# Substitutions in a minibinder against a DUF6664 protein

The target was a DUF6664 domain-containing protein from Bacillota.

Target sequence: MRKPGEINSLFAHLYCINMGSIISVELKLSEVRAVSDEFRFETFVDAHSNIFREYLSSVIARLPESNEDYRAIQEQMKAIFQQYPKVLEAVDTETAAELSQQECAALIKVMELRNNLTDIEMQTVYFRGCYDGVGYLKKAGIL

Starting binder sequence: DDEEARESVRAVHGLYQLVPVIPDPGFRRALVEALNRILERSEELGRVPTEDEQAEILRATFREFQ

Modelled complex:
């Protein structure tokens, strides 16, 4: 289980790296200014972490109804947990348990499926941000 | 309220996501400056500026950069 601060920090870190790389490339000698404050977004996330987490959760929460691949992966995980209750218990309690070879294989598959869900979640957050950003520029009359 | 706060955060996130994909350097610079001003205003207010407050900052900043 990840702590809320760890998730926010990881998300802000990825954004700061991306912003830093792009702004560094665009800071040409002839246009120098103090535009290297990309870590300010990380400060924003840290200062508003609860609201930001709620926003991210709301984007992800729509996936079961809007994404067939996401639903299919969730159903596969559900089926594994129904077949192997000890695997579910181990995951829920995060407690070491003696697992059979079959239960270990099931756990490995659950971990693979969880990673696949995370990939979809990250892609969804990224594209949702890009789509919303264009919408806000249009609403403000900039585009 | 909670809906307005989520919409305000969504706006900042969306604007931030766009910066690396904008090809025009002048536009990118104006957007980065607007984002920095939004973040500074957030510190002054003790909250995320609303969508309307952010839009005003965007418009003022882009007028400056014309």
């Amino acid at each position: 289980m990840r702590k809320p601060g760890e998730i926010n920090s990881l998300f802000a870190h990825l954004y700061c790296i991306n912003m830093g790389s792009i702004i560094s490339v665009e800071l040409k000698l002839s246009e120098v200014r103090a535009v290297s404050d990309e870590f300010r977004f990380e400060t924003f996330v840290d200062a508003h972490s609860n609201i930001f987490r709620e926003y991210l959760s709301s984007v992800i929460a729509r996936l079961p109804e809007s994404n067939e691949d996401y639903r299919a992966i969730q159903e596969q995980m559900k089926a594994i947990f129904q077949q192997y209750p000890k695997v579910l218990e181990a995951v829920d309690t995060e407690t070491a348990a003696e697992l059979s070879q079959q239960e270990c294989a099931a756990l490995i598959k659950v971990m693979e499926l969880r990673n696949n869900l995370t990939d979809i979640e990250m892609q969804t957050v990224y594209f949702r941000g890009c789509y919303d950003g264009v919408g806000y520029l249009k609403k403000a009359g900039i585009l | 309220d909670d809906e307005e706060a989520r919409e305000s955060v969504r706006a900042v996130h969306g604007l931030y996501q766009l910066v690396p994909v904008i090809p025009d350097p002048g536009f990118r610079r104006a957007l980065v400056e607007a984002l920095n001003r939004i973040l500074e205003r957030s510190e002054e207010l003790g909250r995320v500026p609303t969508e309307d407050e952010q839009a005003e900052i965007l418009r003022a900043t882009f007028r400056e950069f014309q």

Every structure and outcome described here was a computational prediction, and none was measured in the laboratory.

Variant 1. The starting binder, the first template, received Tyr16→Trp and Arg59→Ile. Tyr16 had packed against target Met19 and Phe41, while Arg59 had rested on target Ala140 and hydrogen-bonded to its backbone. The variant ranked about level with the template and was not kept. Trp16 contacted only Phe41, and Ile59 grazed Ala140 and Ile142 without a hydrogen bond. The lost contacts were perhaps dispensable, although opposing effects could have cancelled.

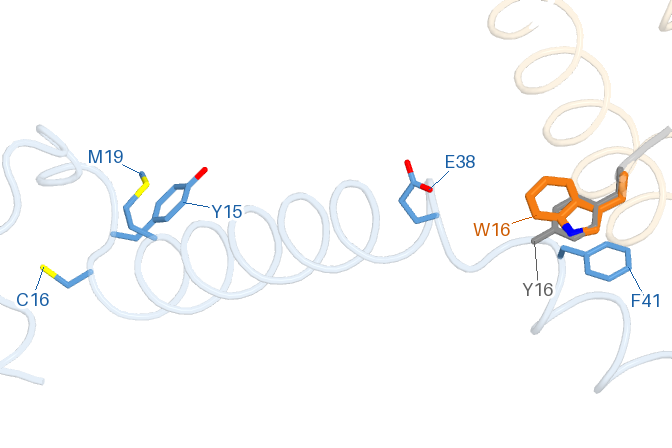
Tyr16→Trp near target Met19 and Phe41, with the old side chain in gray, the new one in orange and target residues in blue. Only one of the repeated predictions is pictured each time, with dashes for its possible hydrogen bonds; only those that persist from model to model count as bonds in the text.

Variant 2. Arg10→Pro replaced a residue in the binder's first helix that lay against target Tyr55 and Asp132, hydrogen-bonded to Tyr136 and approached the like-charged Arg128. The variant ranked far worse, and no reliable binding arrangement emerged. Proline lacks the amide hydrogen needed for helical hydrogen bonding, so it probably disturbed a helix that supplied much of the interface.

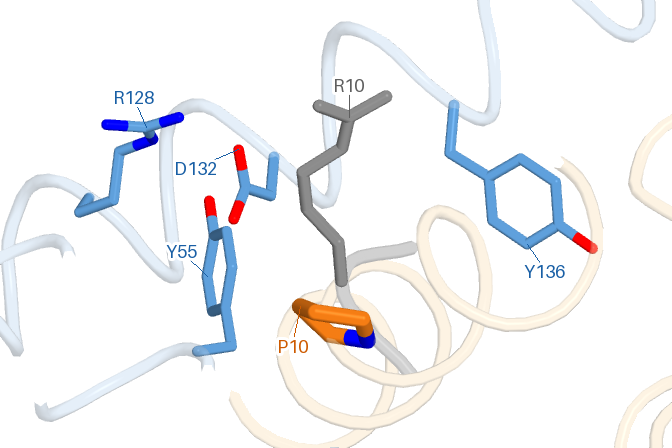
Arg10→Pro with target Tyr55, Arg128, Asp132 and Tyr136.

Variant 3. Ala11→Leu was paired with Glu33→Lys. Ala11 had touched target Tyr136, and Glu33, in the second helix, had formed a salt bridge with target Arg33. The pair was computed to be unfavorable. Leu11 still met Tyr136, but Lys33 found no stable partner. Reversing a charge opposite an arginine was a plausible cause, as was extra bulk beside Tyr136.

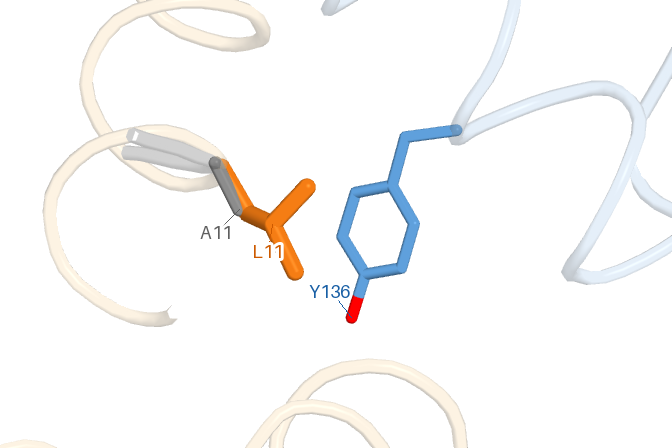
Ala11→Leu beside target Tyr136.

Variant 4. His13→Phe altered a first-helix residue that hydrogen-bonded to target Tyr15 and Tyr55 and packed against Phe52 and Tyr55. This variant ranked better and became the template. The binder shifted, and Phe13 settled among target Phe44, Val45, Ile51 and Phe52, while binder Val9 moved to target Phe44 and His48. A nonpolar ring apparently suited this hydrophobic patch well enough to outweigh the lost hydrogen bonds.

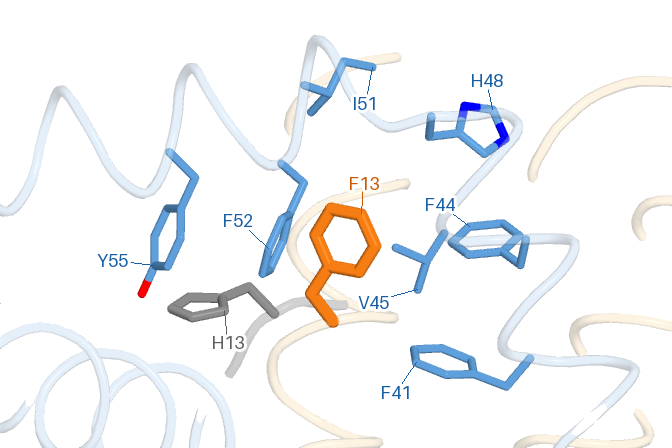
His13→Phe among target Phe44, Val45, Ile51, Phe52 and Tyr55.

Variant 5. The substitutions were Tyr16→His and Gln54→Leu. Tyr16 had lain against target Phe41, whereas Gln54, in the third helix, had no persistent target contact. Together they ranked worse. His16 retained Phe41 and Leu54 remained unengaged, but the binder moved, separating its Phe13 from target Val45 and its Leu15 from target Tyr136. The shift may have mattered; the contacts at the substituted positions offered no explanation.

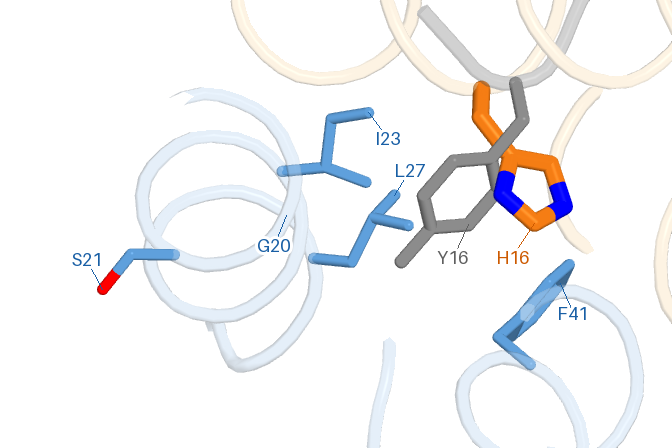
Tyr16→His with target Ile23, Leu27 and Phe41.

Variant 6. Leu15→Ser was combined with Val48→Met. Leu15 had packed against target Tyr136 and Leu137, and Val48, in the loop before the third helix, against target Phe44. The combination was computed to be strongly unfavorable, and the binder could not be placed with confidence. Putting a small polar serine into a hydrophobic contact seemed the likelier cause, though a contribution from methionine was not excluded.

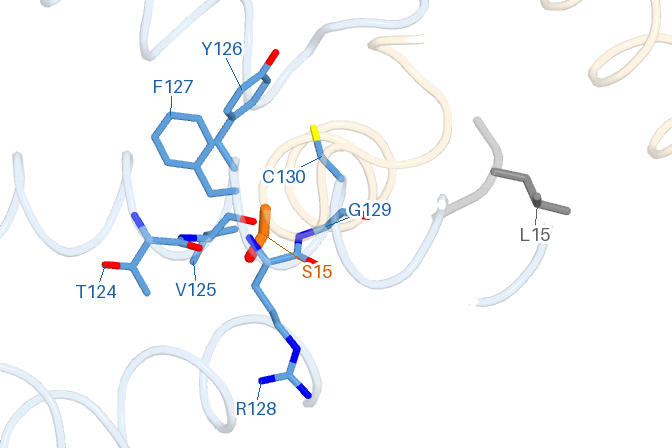
Leu15→Ser, with the variant overlaid on the template's pose, shown with target residues Thr124 through Cys130.

Variant 7. Arg10→Gly and Glu51→Leu removed two charged side chains. Arg10 had contacted target Tyr55; Glu51 had touched target Tyr136 and formed a salt bridge with Lys139. The result ranked better, and both substitutions entered the template. Gly10 only brushed Tyr55, while Leu51 packed against Tyr136. The binder repositioned, bringing its Ala5 onto target Ile51 and its Arg6 onto target Glu54 and Tyr55. Glycine may have let the helix sit closer, and leucine may have complemented the tyrosine ring, but their effects were not separated.

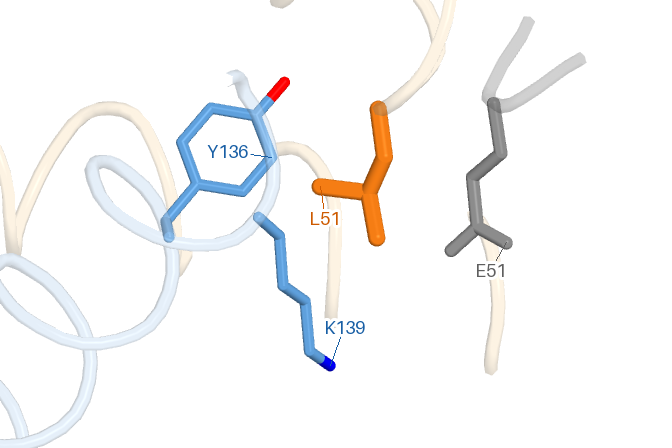
Glu51→Leu beside target Tyr136 and Lys139.

Variant 8. This variant carried Val9→Leu, Gly10→Leu, Asn36→Glu and Glu43→Arg. Val9 had nestled against target Phe44, Ile51 and Phe52, and Gly10 had skimmed Tyr55. Asn36 had touched target Phe39 and hydrogen-bonded to the Glu38 backbone, while Glu43 had formed a salt bridge with target Arg40. The set ranked far worse and gave no dependable model of the complex. Crowding under the first helix, a glutamate near Glu38 and an arginine facing Arg40 were all possible causes.

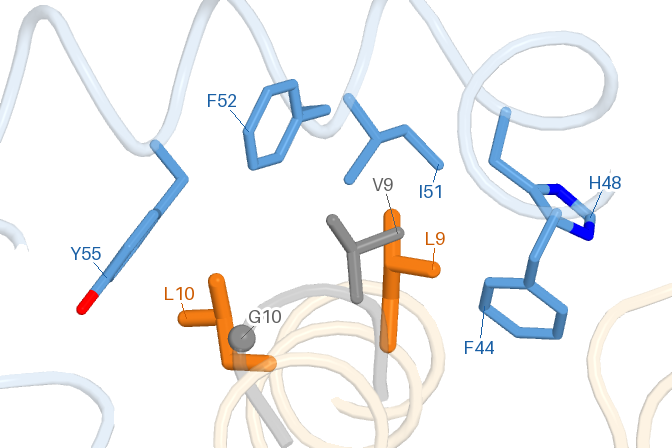
Val9→Leu and Gly10→Leu with target Phe44, His48, Ile51, Phe52 and Tyr55.

Variant 9. Glu7→Tyr, Tyr16→His, Gln17→Ala and Val48→Leu were introduced together. Glu7 had lacked a lasting contact. Tyr16 had touched target Phe39 and Phe41, Gln17 had met Tyr126 and Gly129 and hydrogen-bonded to the Tyr126 backbone, and Val48 had lain on Phe44 and His48. The set was computed to be favorable and was carried forward whole. In a shifted pose, Tyr7 packed against target Asp132, Tyr136 and Lys139 and hydrogen-bonded to the backbone at Asp132 and Tyr136. His16 and Leu48 kept their predecessors' partners, and Ala17 still touched Tyr126. Tyrosine, offering both a ring and a hydroxyl, was a plausible source of the gain, although it was not tested alone.

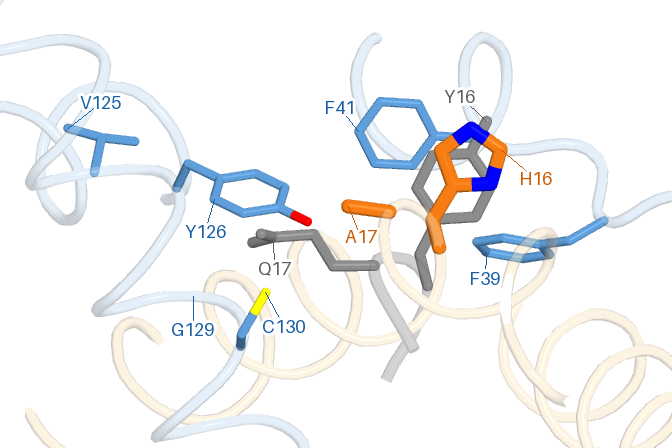
Tyr16→His and Gln17→Ala with target Phe39, Phe41, Tyr126 and Gly129.

Variant 10. Ala17→Asp and Val32→Asn changed residues that packed, respectively, against target Tyr126 and against target Glu38 and Phe39. The variant ranked worse than the template. Both new side chains kept those neighbors, but binder Phe13 moved from target Val125 and Gly129 toward Phe44 and Val45. Partly burying polar groups against aromatic rings, with no new hydrogen bonds to the target, may have been costly.

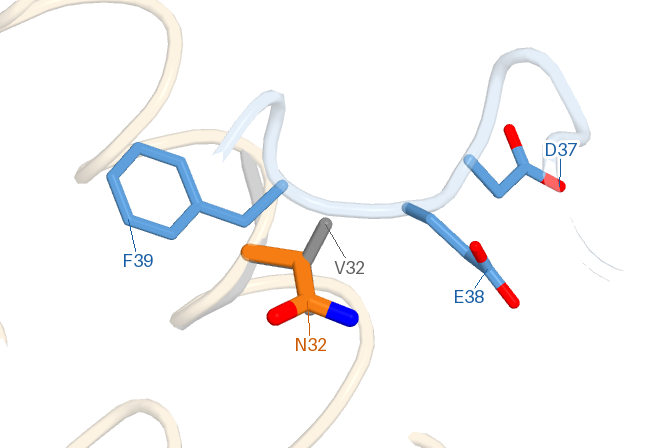
Val32→Asn near target Asp37, Glu38 and Phe39, with the old binder overlaid on the new pose.

Variant 11. Leu48→Pro altered the loop residue resting on target Phe44 and His48. The substitution was computed to be unfavorable. Pro48 touched His48 and Ile51 but no longer Phe44, and binder Tyr7 lost its hydrogen bonds to the target backbone. The short, rigid proline probably covered Phe44 poorly and may have reshaped the loop, with effects elsewhere in the interface.

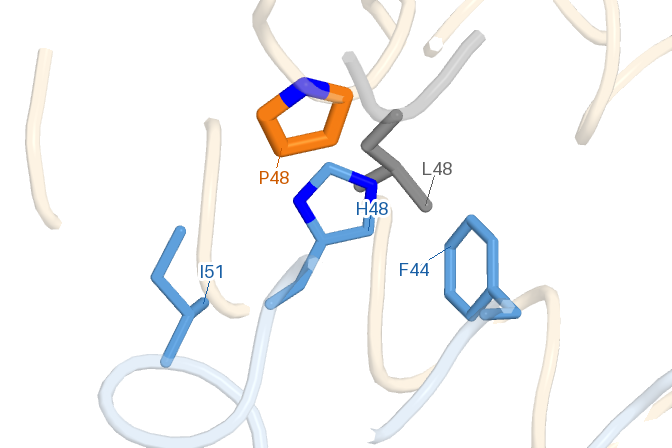
Leu48→Pro with target Phe44, His48 and Ile51.

Variant 12. Tyr7→Glu restored the starting residue, alongside Gly10→Ser. Tyr7 had engaged target Asp132, Tyr136 and Lys139, and Gly10 had lightly touched Tyr55 and Gly129. This pair ranked worse. Glu7 scarcely reached Tyr136, whereas Ser10 packed against Tyr55 and hydrogen-bonded to Tyr136. The serine's new bond apparently did not replace the tyrosine's packing and backbone bonds, though serine itself might also have been a poorer fit.

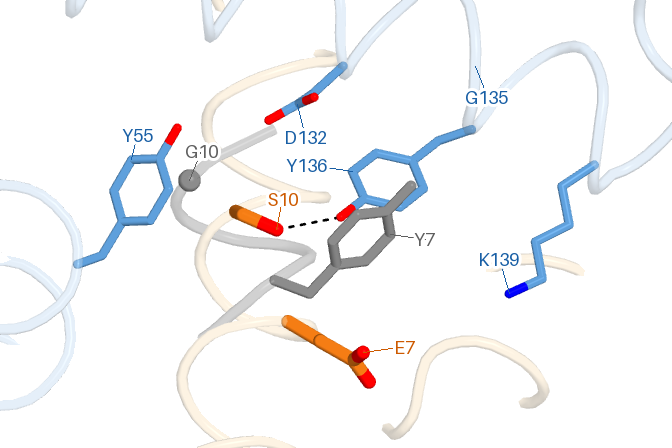
Tyr7→Glu and Gly10→Ser with target Tyr55, Asp132, Tyr136 and Lys139.

Variant 13. The substitutions were Ala5→Gly, Phe13→Ile, Leu18→Phe and Arg59→Phe. Ala5 had touched target Ile51, Phe13 had packed among Phe41, Phe52, Val125 and Gly129, Leu18 had met Cys130, and Arg59 had hydrogen-bonded to the Ala140 backbone. Their combined effect was computed to be unfavorable. Ile13 traded Val125 and Gly129 for Phe44 and Val45, and Phe18 added Tyr126. Gly5 and Phe59 made only glancing contact, and binder Leu58 left target Leu137 and Ile142. Looser packing at several sites could have explained the decline.

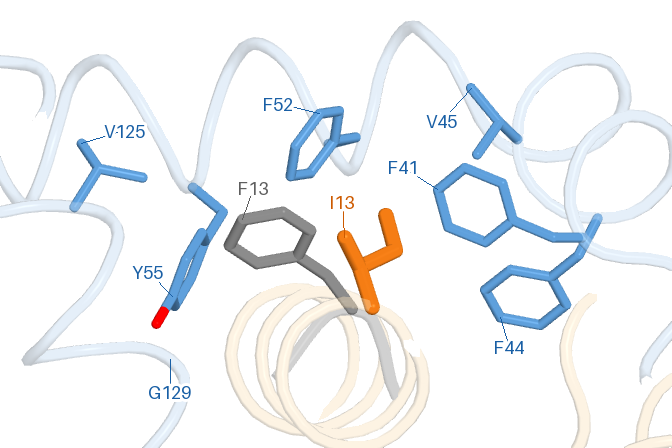
Phe13→Ile among target Phe41, Phe44, Val45, Phe52, Val125 and Gly129.

Variant 14. Tyr7→Leu accompanied Val12→Ala, Glu40→Ala and Glu43→Ala. Tyr7 had lain against target Asp132, Tyr136 and Lys139, and Val12 against Phe39, Phe44 and Tyr136. Glu43 had paired with target Arg40, while Glu40 had no regular partner. The variant ranked far worse. Leu7 retained only Asp132, without hydrogen bonds, Ala12 reached only Phe44, and neither alanine in the second helix engaged the target. Losses of aromatic packing, hydrogen bonding and the salt bridge probably accumulated.

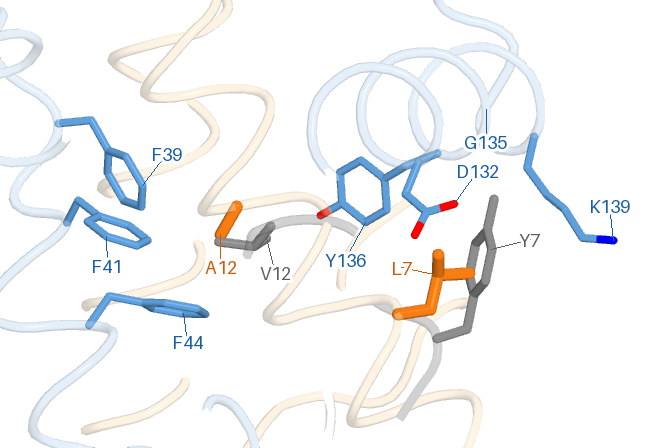
Tyr7→Leu and Val12→Ala with target Phe39, Phe44, Asp132, Tyr136 and Lys139.

Variant 15. Tyr7→Leu was next combined with Gly10→Pro, Gly14→Phe and Gln54→Leu. Tyr7 had hydrogen-bonded to the target backbone at Asp132 and Tyr136, and Gln54 had bonded to and packed against Tyr136. Gly10 had grazed target Tyr55 and Gly129, and Gly14 had grazed Gly129 and Cys130. These changes were computed to be strongly unfavorable. The binder shifted, with Pro10 against Phe52 and Tyr55, Phe14 against Gly133 and Tyr136, and both leucines disengaged. Proline and the bulky ring may have displaced the first helix, compounding the loss of hydrogen bonds.

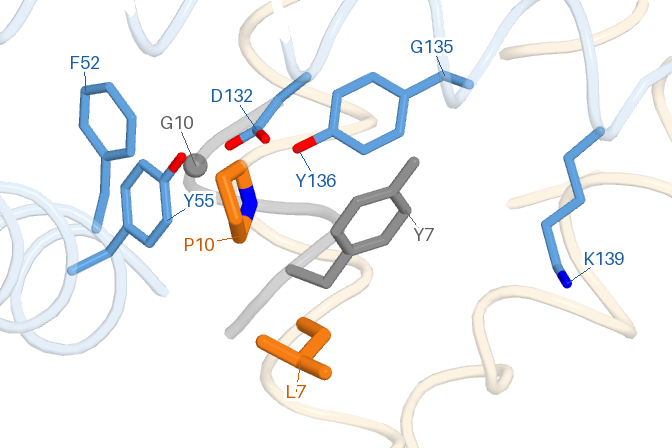
Tyr7→Leu and Gly10→Pro with target Phe52, Tyr55, Asp132 and Tyr136.

Variant 16. Leu48→Phe and Leu51→Val exchanged one hydrophobic residue for another at each site. Leu48 had contacted target Phe44 and His48, and Leu51 had contacted target Tyr136. The exchange ranked worse. Phe48 kept the same partners, but Val51 made no sustained contact. Valine was probably too short to reach Tyr136, although a poorer fit of the phenylalanine remained possible.

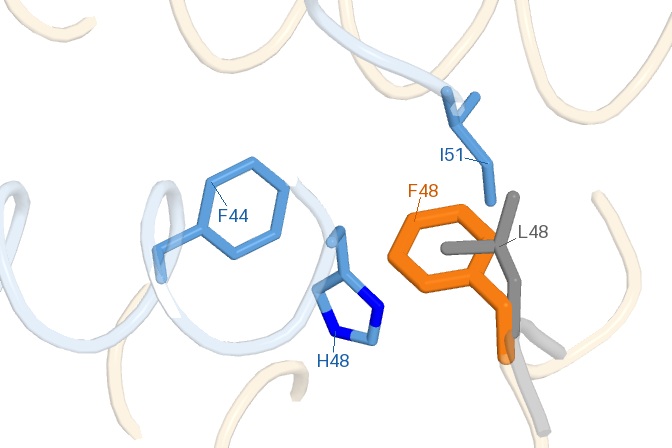
Leu48→Phe with target Phe44, His48 and Ile51.

Variant 17. Gly14→Tyr placed a large side chain where the first helix had just skirted target Gly129 and Cys130. The substitution was computed to be unfavorable. Tyr14 packed against Gly129, Cys130 and Gly133, but binder Ala5 lost target Ile51, Ala11 lost target Asp132, and Tyr7 no longer hydrogen-bonded to the Asp132 backbone. The ring likely acted as a wedge between closely approaching helices, gaining local contacts at the expense of others.

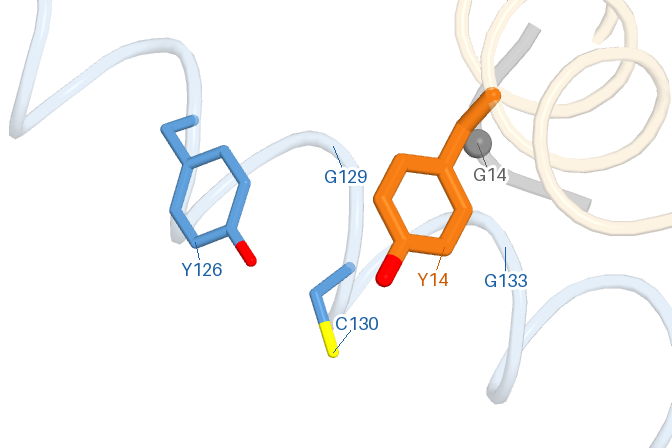
Gly14→Tyr with target Tyr126, Gly129, Cys130 and Gly133.

The best design overall was variant 9, which ranked far better than the start and had a confidently predicted interface. It carried Glu7→Tyr, Arg10→Gly, His13→Phe, Tyr16→His, Gln17→Ala, Val48→Leu and Glu51→Leu.

Final binder sequence: DDEEARYSVGAVFGLHALVPVIPDPGFRRALVEALNRILERSEELGRLPTLDEQAEILRATFREFQ

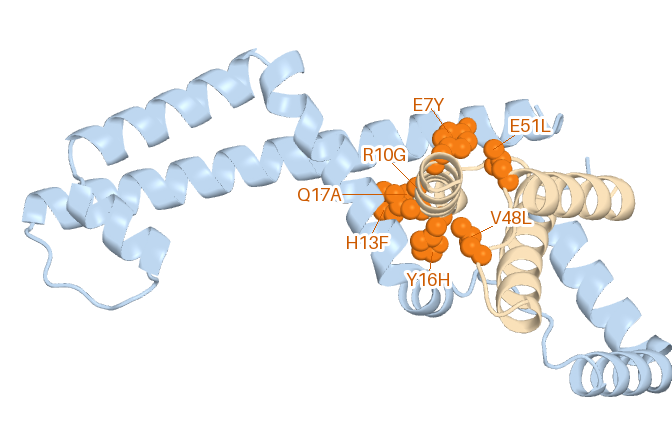
The whole final complex, with the target in pale blue, the binder in pale orange and the side chains that differ from the start as orange spheres.

The predictions favored a binder whose first helix lay close along a largely hydrophobic target surface. The clearest preference, from a single substitution, was phenylalanine over histidine at binder position 13, facing target Phe52 and its nonpolar neighbors. Binder Val9, Val12 and Leu48 covered target Phe44, while Leu15, Phe27, Leu58 and Phe62 covered the patch formed by target Leu137, Ala140 and Ile142. Around target Tyr136, the favored designs had a tyrosine at binder position 7, able both to pack and to hydrogen-bond, with leucine at 51 and glutamine at 54. Glycine at 10 and 14 and alanine at 17 appeared to suit the close approach to the target helix bearing Tyr126 and Gly129, and Glu43 complemented target Arg40.

Single substitutions argued against proline at binder positions 10 and 48 and tyrosine at 14. Combined substitutions, whose effects could not be separated, also disfavored polar residues at 15, 17 and 32, smaller side chains at 7, 12 and 51, and positive charges facing target Arg33 or Arg40.